# Side-chain changes in a minibinder against an abasic site processing protein

The binder covers a surface of loops and short helical stretches on the abasic site processing protein from Myxococcales. The surface is rich in lysine and arginine, with aromatic side chains among them. All structures and binding outcomes here are computed predictions, with no affinity measurements behind them.

Target sequence: MCGRYVTGTDEHSWREWATLLELPTLTLPADSSAWAEPFGPTAQVPILRLAPEGPATPELVLARWGLMPSWMKQPYKQRPQYNLRSETAPKRFKKYLARRRCVLPAARFWVRRDADRERVAVELPDQPLFGLAGLWTEREIDGKPARSCTILTTEADAELGRLHERMPVVLVGADARRWLAADDGAAILGELSSATPPLRLTAA

Starting binder, 78 residues: NPALEQLDYDEHFAYGMSLLQAYRNAIRNGASPAVVRRARRALERFIRFLRRLARREGDPNLMTIVRYFSQESDRLAQ

This is the structural model for those sequences.
């Protein structure tokens, strides 16, 4: 389970990431100071998505990290669904993979080492900012709009897998754009979830 | 029904809602006891099917859906 990550607020890293995505108008918002601190489940986090109405223009919006599907009638009283297995998503979240893909910008995420539960920080050595593949939804709860998201997970690669069995589906460079724009969400998920980039692990 | 096992969570929920709504409508419209019983039994069969599937797969999301329909079915039977 990935229950901790940080977006980061380094303006240079954001500019480089926007260039890789070919989205020159994607900038760090002025009110993003909270994104310098690690997020846990239920936090309001930034997600990059194609706007669901009108032109499918890329946009950065906030969502609760903990998916709240319409069939979850008391979502605030249940364990937040902050991770979903990419292996089951094509069967269980068909409509989400079709139309509700998002990218969570991240500078670093953590996993707990199975042996002693110590946190291990995970970064990409050559990409200060990268994407985590996610799904989102929007509904009404108590008369108020509520947007939520979750991070898709996959089997950890050989190196990280010695510490923990799961990792987020990491989106390197233009893969974030491919994830958002693909016609076939299940197919692109299969491709991207099996293509883990080189990782840098830092204990404790 | 093998087709039902291939549904996603939203499709399972929508299918259960159609059965629940048919049961609610039969009660509200004063349908014959036979029609009301038929609607109730259809919903109960779906709940049993989904509970078996949830247990077989160890799927807590399916169990959340089962719990909702079980509670609604019990309320309507009172």
């Amino acid at each position: 389970m990935c229950g901790r990550y940080v977006t980061g607020t380094d303006e240079h890293s954001w500019r480089e990431w926007a260039t890789l995505l070919e989205l020159p108008t994607l900038t760090l918002p002025a009110d993003s100071s909270a994104w310098a601190e690690p997020f846990g489940p239920t936090a309001q986090v930034p997600i990059l998505r194609l706007a669901p109405e009108g032109p499918a223009t890329p946009e950065l919006v906030l969502a609760r990290w903990g998916l709240m599907p319409s069939w979850m009638k008391q979502p605030y009283k249940q364990r937040p669904q902050y991770n979903l297995r990419s292996e089951t998503a094509p069967k269980r979240f068909k409509k989400y993979l079709a139309r509700r893909r998002c990218v969570l910008p991240a500078a670093r995420f953590w996993v707990r080492r199975d042996a002693d539960r110590e946190r291990v920080a995970v970064e990409l050595p050559d990409q200060p900012l990268f994407g985590l593949a996610g799904l989102w939804t929007e509904r009404e709860i108590d008369g108020k709009p509520a947007r939520s998201c979750t991070i898709l997970t996959t089997e950890a690669d050989a190196e990280l897998g010695r510490l923990h069995e799961r990792m987020p589906v990491v989106l390197v460079g233009a893969d974030a754009r491919r994830w958002l724009a693909a016609d076939d969400g299940a197919a692109i998920l299969g491709e991207l979830s099996s293509a883990t980039p080189p990782l840098r692990l830092t204990a404790a | 029904n093998p087709a039902l096992e291939q549904l996603d969570y939203d499709e399972h929920f929508a299918y259960g809602m159609s059965l629940l709504q048919a049961y609610r409508n039969a009660i509200r419209n004063g349908a014959s006891p036979a029609v009301v019983r038929r609607a109730r039994r259809a919903l109960e069969r779906f709940i049993r099917f989904l509970r078996r599937l949830a247990r077989r797969e160890g799927d807590p999301n399916l169990m959340t859906i089962v719990r909702y329909f079980s509670q609604e079915s019990d309320r309507l039977a009172q």

Initially, binder Y9, F13, N61, T64 and I65 pack against target W71, while binder E11, E57 and D59 form salt bridges within the target's K91–K94 stretch. Each step alters the template, meaning the best design so far, and is judged against it. Changes always refer to binder residues.

## 1. D8→F/T64→V

Carrying D8→F/T64→V, the binder is predicted to bind far less readily. In the template, loop residue D8 lies against target R92 and K94 and hydrogen-bonds to the K94 backbone, while T64 in helix 4 touches target W71. The variant has no reliable pose. Losing an acid beside basic residues may be costly, but the two changes cannot be separated.

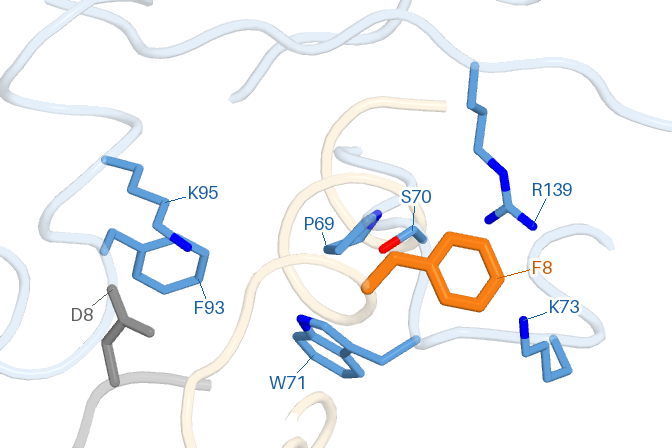
D8→F overlaid on the template pose near target W71, F93 and K95, with the old side chain gray, the new one orange and target residues blue. Dashes in these pictures mark polar contacts in a single prediction; the description keeps to bonds found in a majority of the models.

## 2. D59→N

With D59→N installed, the design is expected to be a much inferior binder. D59, in the loop before helix 4, forms a salt bridge with target R92, and the variant cannot be placed with confidence. Asparagine has nearly the same shape without the charge, which suggests that the charge matters.

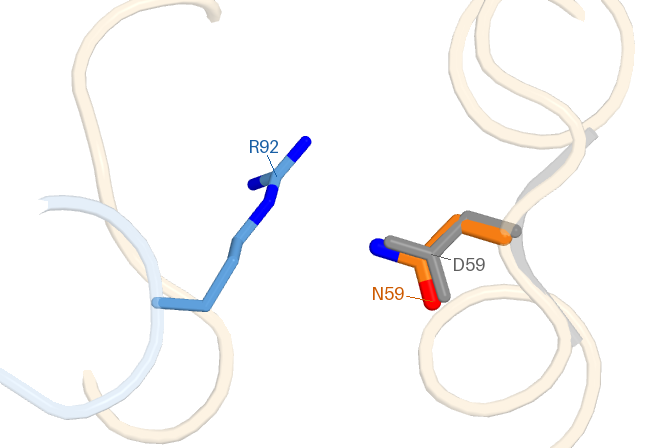
D59→N overlaid on the template pose beside target R92.

## 3. D8→W/E57→W

The binder is altered by D8→W/E57→W, and its predicted grip loosens sharply. D8 gives up its place beside target R92 and K94, and E57 in helix 3 can no longer form salt bridges with target K91 and R92. No dependable pose emerges. Bulky, neutral rings probably suit this basic patch poorly, although neither change is tested alone.

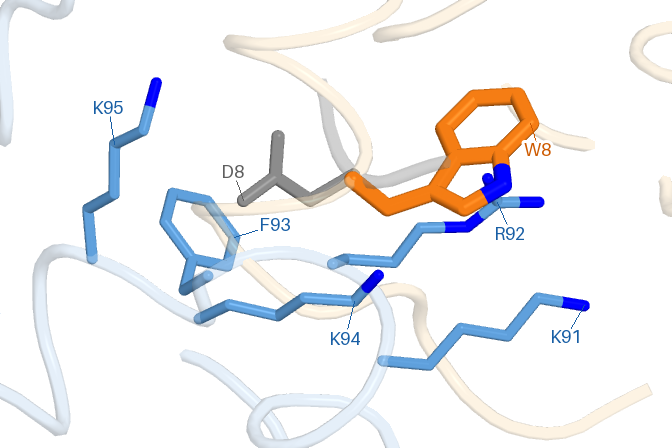
D8→W overlaid on the template pose near target R92, K94 and K95.

## 4. E11→S/L62→A

For E11→S/L62→A, the prediction is a large regression from the template. E11 in helix 2 pairs with target K94, whereas L62 in helix 4 only grazes target R92. The variant's placement is uncertain. The lost salt bridge could be responsible, as could weaker packing within the binder around the smaller alanine.

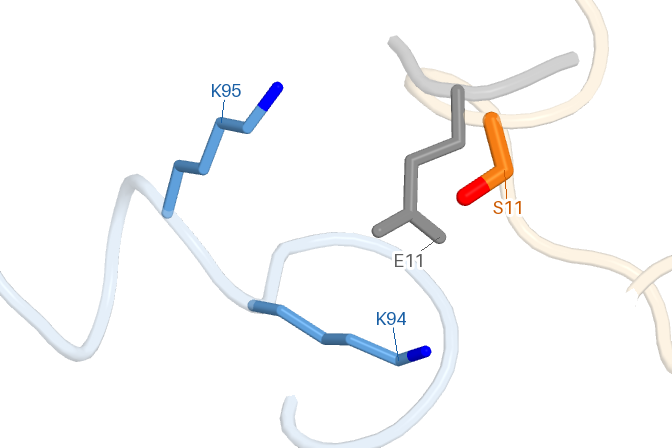
E11→S overlaid on the template pose near target K94 and K95.

## 5. Y9→F

Bearing Y9→F, the binder is computed to engage the target far less readily. Y9 in helix 2 nestles against target W71, R92 and F93, with a backbone-to-backbone hydrogen bond to R92. Phenylalanine could in principle keep these contacts, yet it yields no reliable pose. The template's contacts do not explain why the hydroxyl matters.

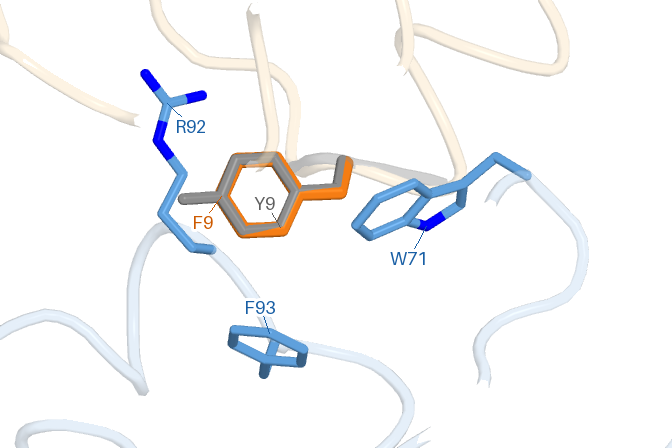
Y9→F among target W71, R92 and F93.

## 6. E57→R/I65→V

With E57→R/I65→V in place, the model predicts a much poorer binder. Arginine puts a positive charge where E57 pairs with target K91 and R92, and valine shortens a helix 4 side chain resting on target W71. The pose becomes uncertain. Charge repulsion is plausible, though reduced packing may contribute.

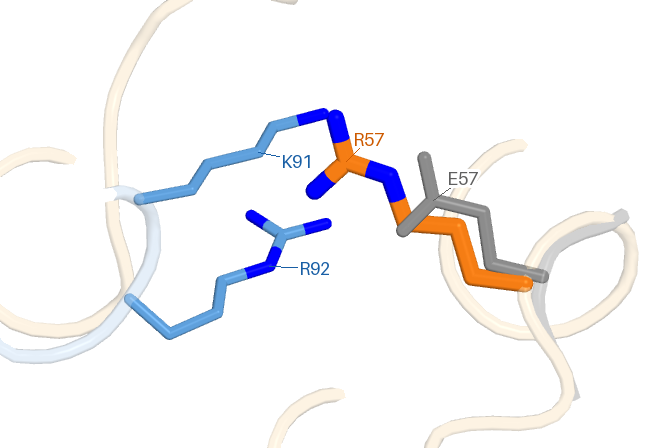
E57→R overlaid on the template pose beside target K91 and R92.

## 7. F13→A

The change F13→A leaves the predicted grip about as it was. F13 in helix 2 contacts target W71 and K73, and alanine retains only W71. Elsewhere, binder E5 gains a backbone hydrogen bond to target R92. The phenyl ring appears dispensable, but without a clear gain the starting design remains the template.

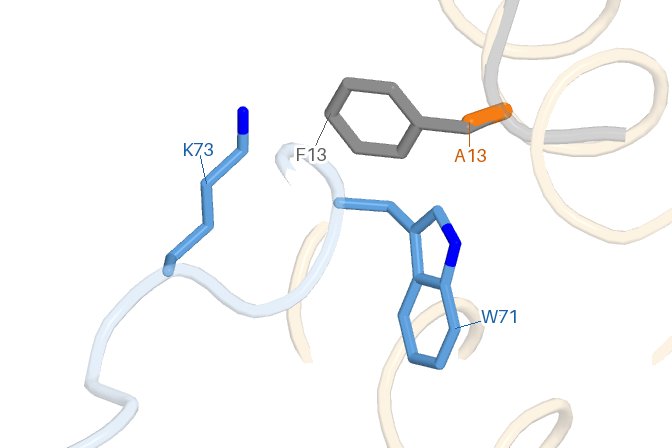
F13→A beside target W71 and K73.

## 8. F13→G/T64→W

For F13→G/T64→W, the prediction is a large improvement on the template. G13 makes only slight contact with target W71, while position 64 moves from W71 to pack against target M1, R79, P80 and Q81.

The pose shifts. Binder Y9 gains a hydrogen bond to target Q81, binder D10 packs against target W71, and binder E5 forms a backbone hydrogen bond to target R92. Binder Q6, D8 and E11 lose contacts with target K94. The tryptophan plausibly covers surface that threonine cannot reach, and glycine may allow the shift, but neither change is isolated. Both are carried forward in the new template.

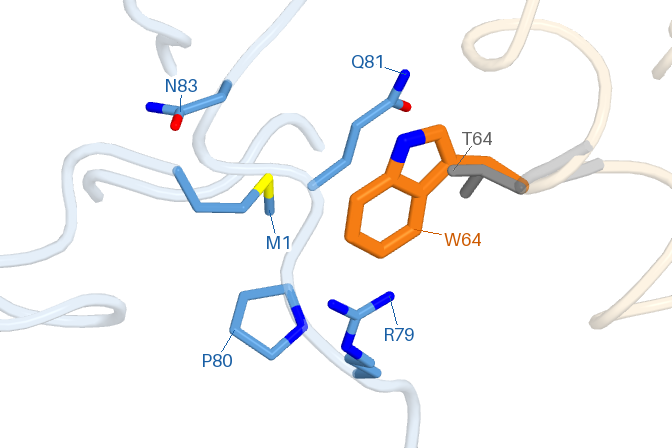
T64→W near target M1, R79, P80 and Q81, with the earlier binder overlaid on the new pose.

## 9. E57→S/D59→N

Given E57→S/D59→N, the binder is expected to bind far less readily. In this template, E57 still pairs with target K91 and R92, while D59 now touches and hydrogen-bonds to target T88. The variant has no trustworthy pose. Removing both charges probably weakens attraction to the basic patch, consistent with step 2, though the share of each is unknown.

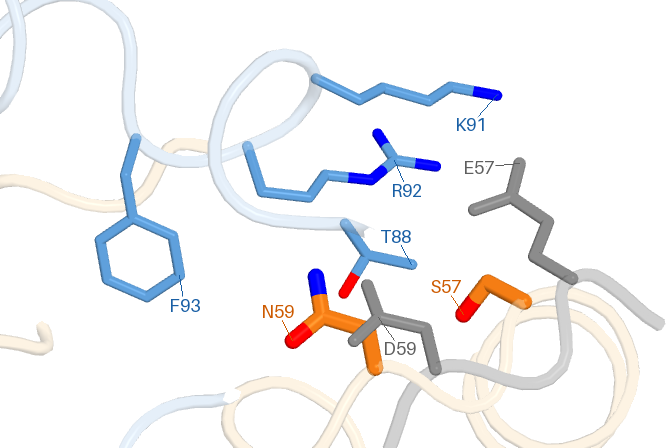
E57→S/D59→N overlaid on the template pose near target T88, K91 and R92.

## 10. D8→E

With D8→E installed, the design is predicted to be a far weaker binder. D8 rests against target R92, and the glutamate variant cannot be positioned reliably. Because the charge is preserved, the loop may depend on aspartate's short reach or on its ability to cap the start of helix 2.

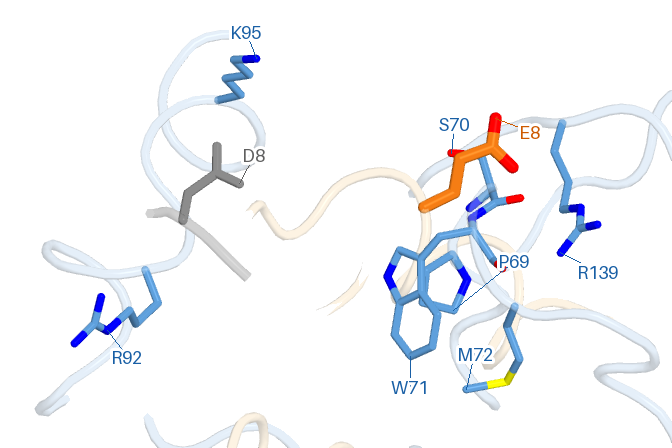
D8→E overlaid on the template pose near target W71, R92 and K95.

## 11. E5→D

The binder is altered by E5→D, and its computed grip is greatly loosened. E5 in helix 1 contributes a backbone hydrogen bond to target R92, and no convincing pose remains after the change. That contact does not explain a side-chain preference, though aspartate's lower helix propensity might disturb the local backbone.

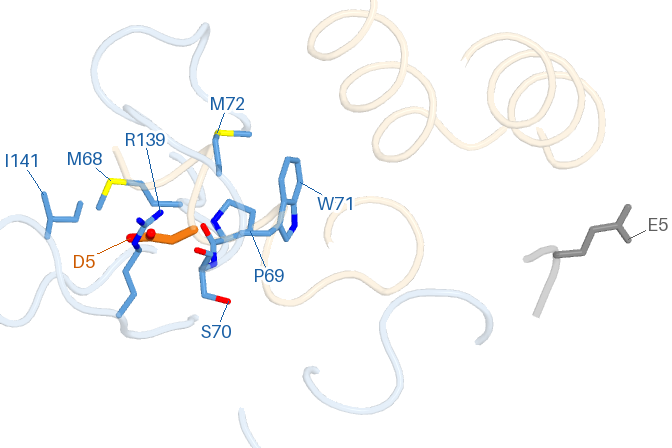
E5→D overlaid on the template pose near target P69, W71 and R139.

## 12. D8→E/W64→F

For D8→E/W64→F, the model indicates a steep regression. The changes lengthen the side chain beside target R92 and shrink the ring lying against target M1 and R79–Q81. The pose is unresolved. Since D8→E alone has a similar effect, this step says little about phenylalanine at position 64.

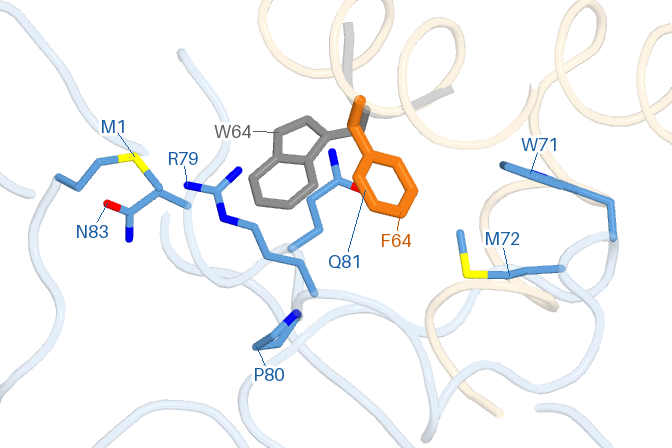
W64→F overlaid on the template pose near target M1, R79, P80 and Q81.

## 13. E11→N/G13→D

Carrying E11→N/G13→D, the binder is predicted to bind much less readily. N11, like E11, only brushes target K95. Unlike glycine, D13 packs against target W71 and forms a salt bridge with target K73.

The pose shifts, bringing binder D8, D10 and D59 into new contacts with target K94, K95 and R92, respectively. However, binder Y9 loses its hydrogen bond to target Q81, and D10 loses both its packing on target W71 and its hydrogen bond to target Y96. These losses seem to outweigh the new salt bridges, with neither change identifiable as the cause.

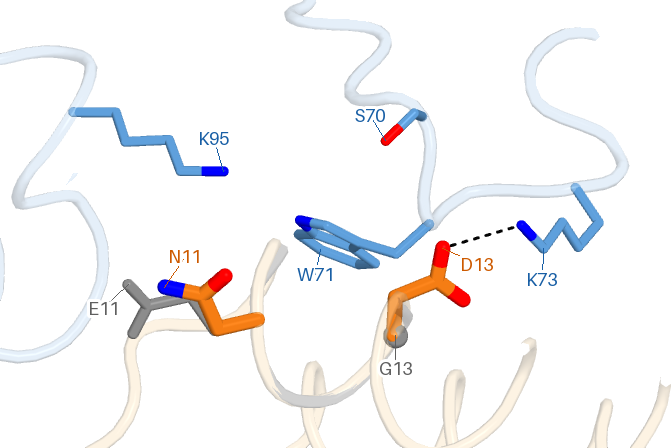
E11→N/G13→D near target W71, K73 and K95, with the earlier binder overlaid on the new pose.

## 14. D59→S/W64→Q

With D59→S/W64→Q in place, a much inferior binder is expected. Serine replaces the acid that hydrogen-bonds to target T88, and glutamine replaces the broad ring against target M1 and R79–Q81. No reliable pose is found, and either loss could account for the result.

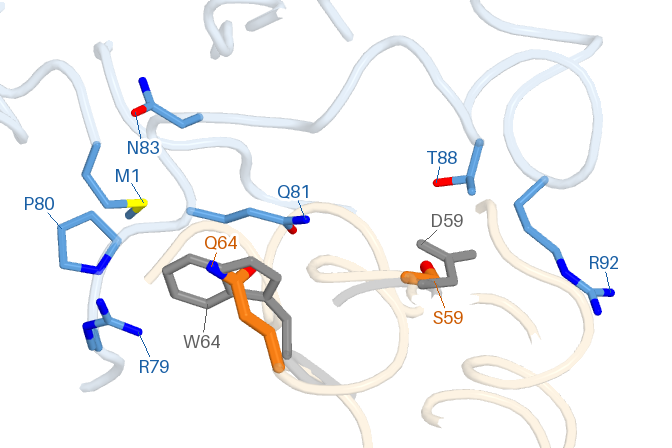
D59→S/W64→Q overlaid on the template pose near target R79, P80, Q81 and T88.

## 15. R67→P

The change R67→P loosens the predicted grip. R67 in helix 4 sits near the like charge of target R79, whereas proline makes no lasting target contact. Any relief from repulsion is probably outweighed by proline distorting the helix that carries binder W64 and Y68.

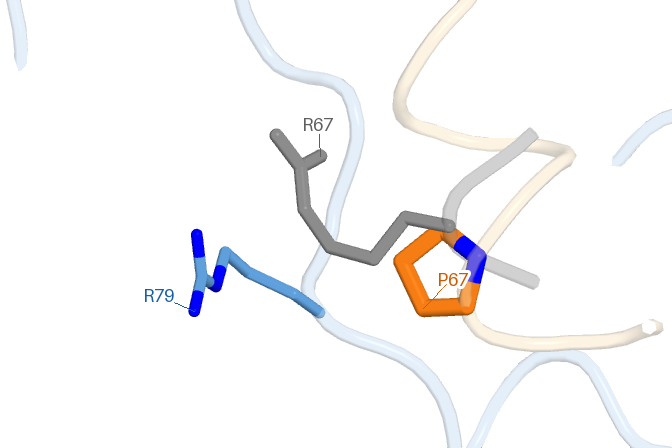
R67→P near target R79.

## 16. M17→E

For M17→E, the prediction is an improvement on the template. M17 in helix 2 touches target W71 and K73, while glutamate packs against K73 alone. An acid may suit the lysine's surroundings, although no salt bridge is modelled. Elsewhere, binder Y68 gains a hydrogen bond to the backbone of target Q74, and binder E72 gains one to target Q78. These may also contribute, and the variant becomes the template.

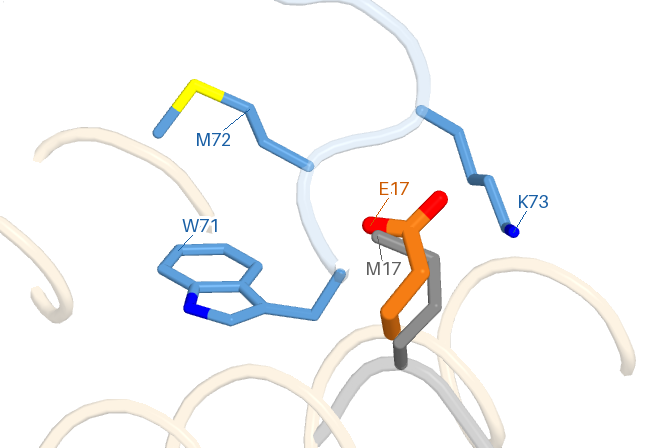
M17→E beside target W71, M72 and K73.

## 17. D10→I

Bearing D10→I, the binder is computed to bind far less readily. D10 in helix 2 both packs against and hydrogen-bonds to target W71 and Y96. Isoleucine contacts target W71, Q81 and F93 in a different pose. Its side chain cannot form hydrogen bonds, which suggests that those of aspartate help hold the binder in register. The template is unchanged.

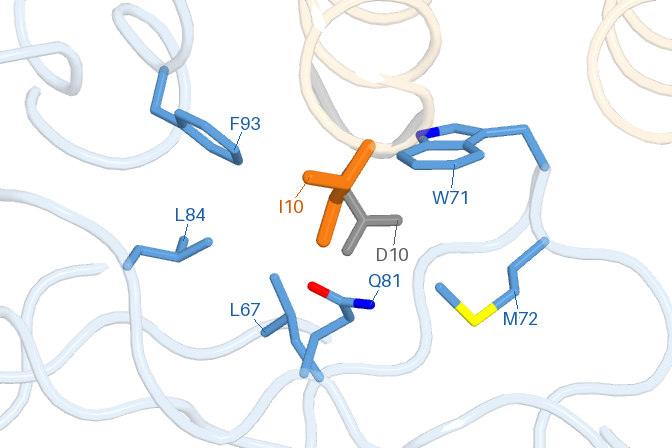
D10→I near target W71, Q81 and F93, with the earlier binder overlaid on the new pose.

## The final design

The best design overall comes from step 16 and carries F13→G/M17→E/T64→W. It is predicted to bind far better than the starting design, with a confidently modelled interface.

Final binder: NPALEQLDYDEHGAYGESLLQAYRNAIRNGASPAVVRRARRALERFIRFLRRLARREGDPNLMWIVRYFSQESDRLAQ

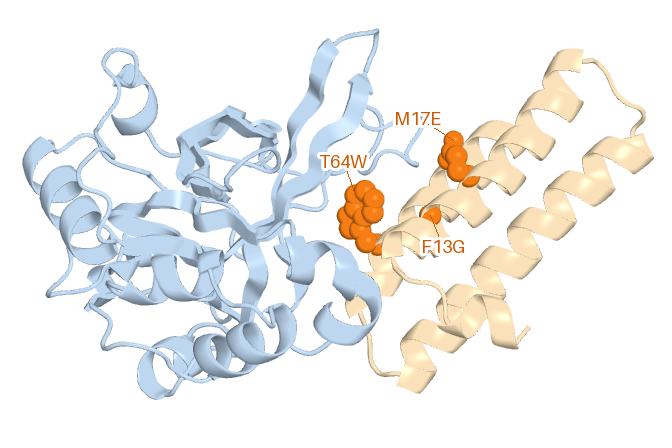
The final complex, with the target pale blue, the binder pale orange and side chains that differ from the start as orange spheres.

## What the predictions favor

The predictions favor aromatic and aliphatic packing around target W71, supplied by binder Y9, I65, Y68 and F69, together with specific polar contacts. Binder position 9 prefers tyrosine, which hydrogen-bonds to target Q81 in the final model, and position 10 prefers aspartate, which bonds to target W71 and Y96. Tryptophan at binder position 64, finally resting on target M72, P80 and Q81, is favored in combination with glycine at 13.

The target's basic residues appear to call for acids: binder E57 beside target K91 and R92, binder D8 and E11 beside target K95, and binder E17 beside target K73. Binder D59 and N61 hydrogen-bond to target T88, although N61 is never varied.

The predictions disfavor neutralizing binder D59, making D10 hydrophobic and placing proline within helix 4. Even exchanging one acid for the other at binder positions 5 and 8 is predicted to be costly, and an added salt bridge is no assurance of a gain when the pose shifts and other contacts are lost.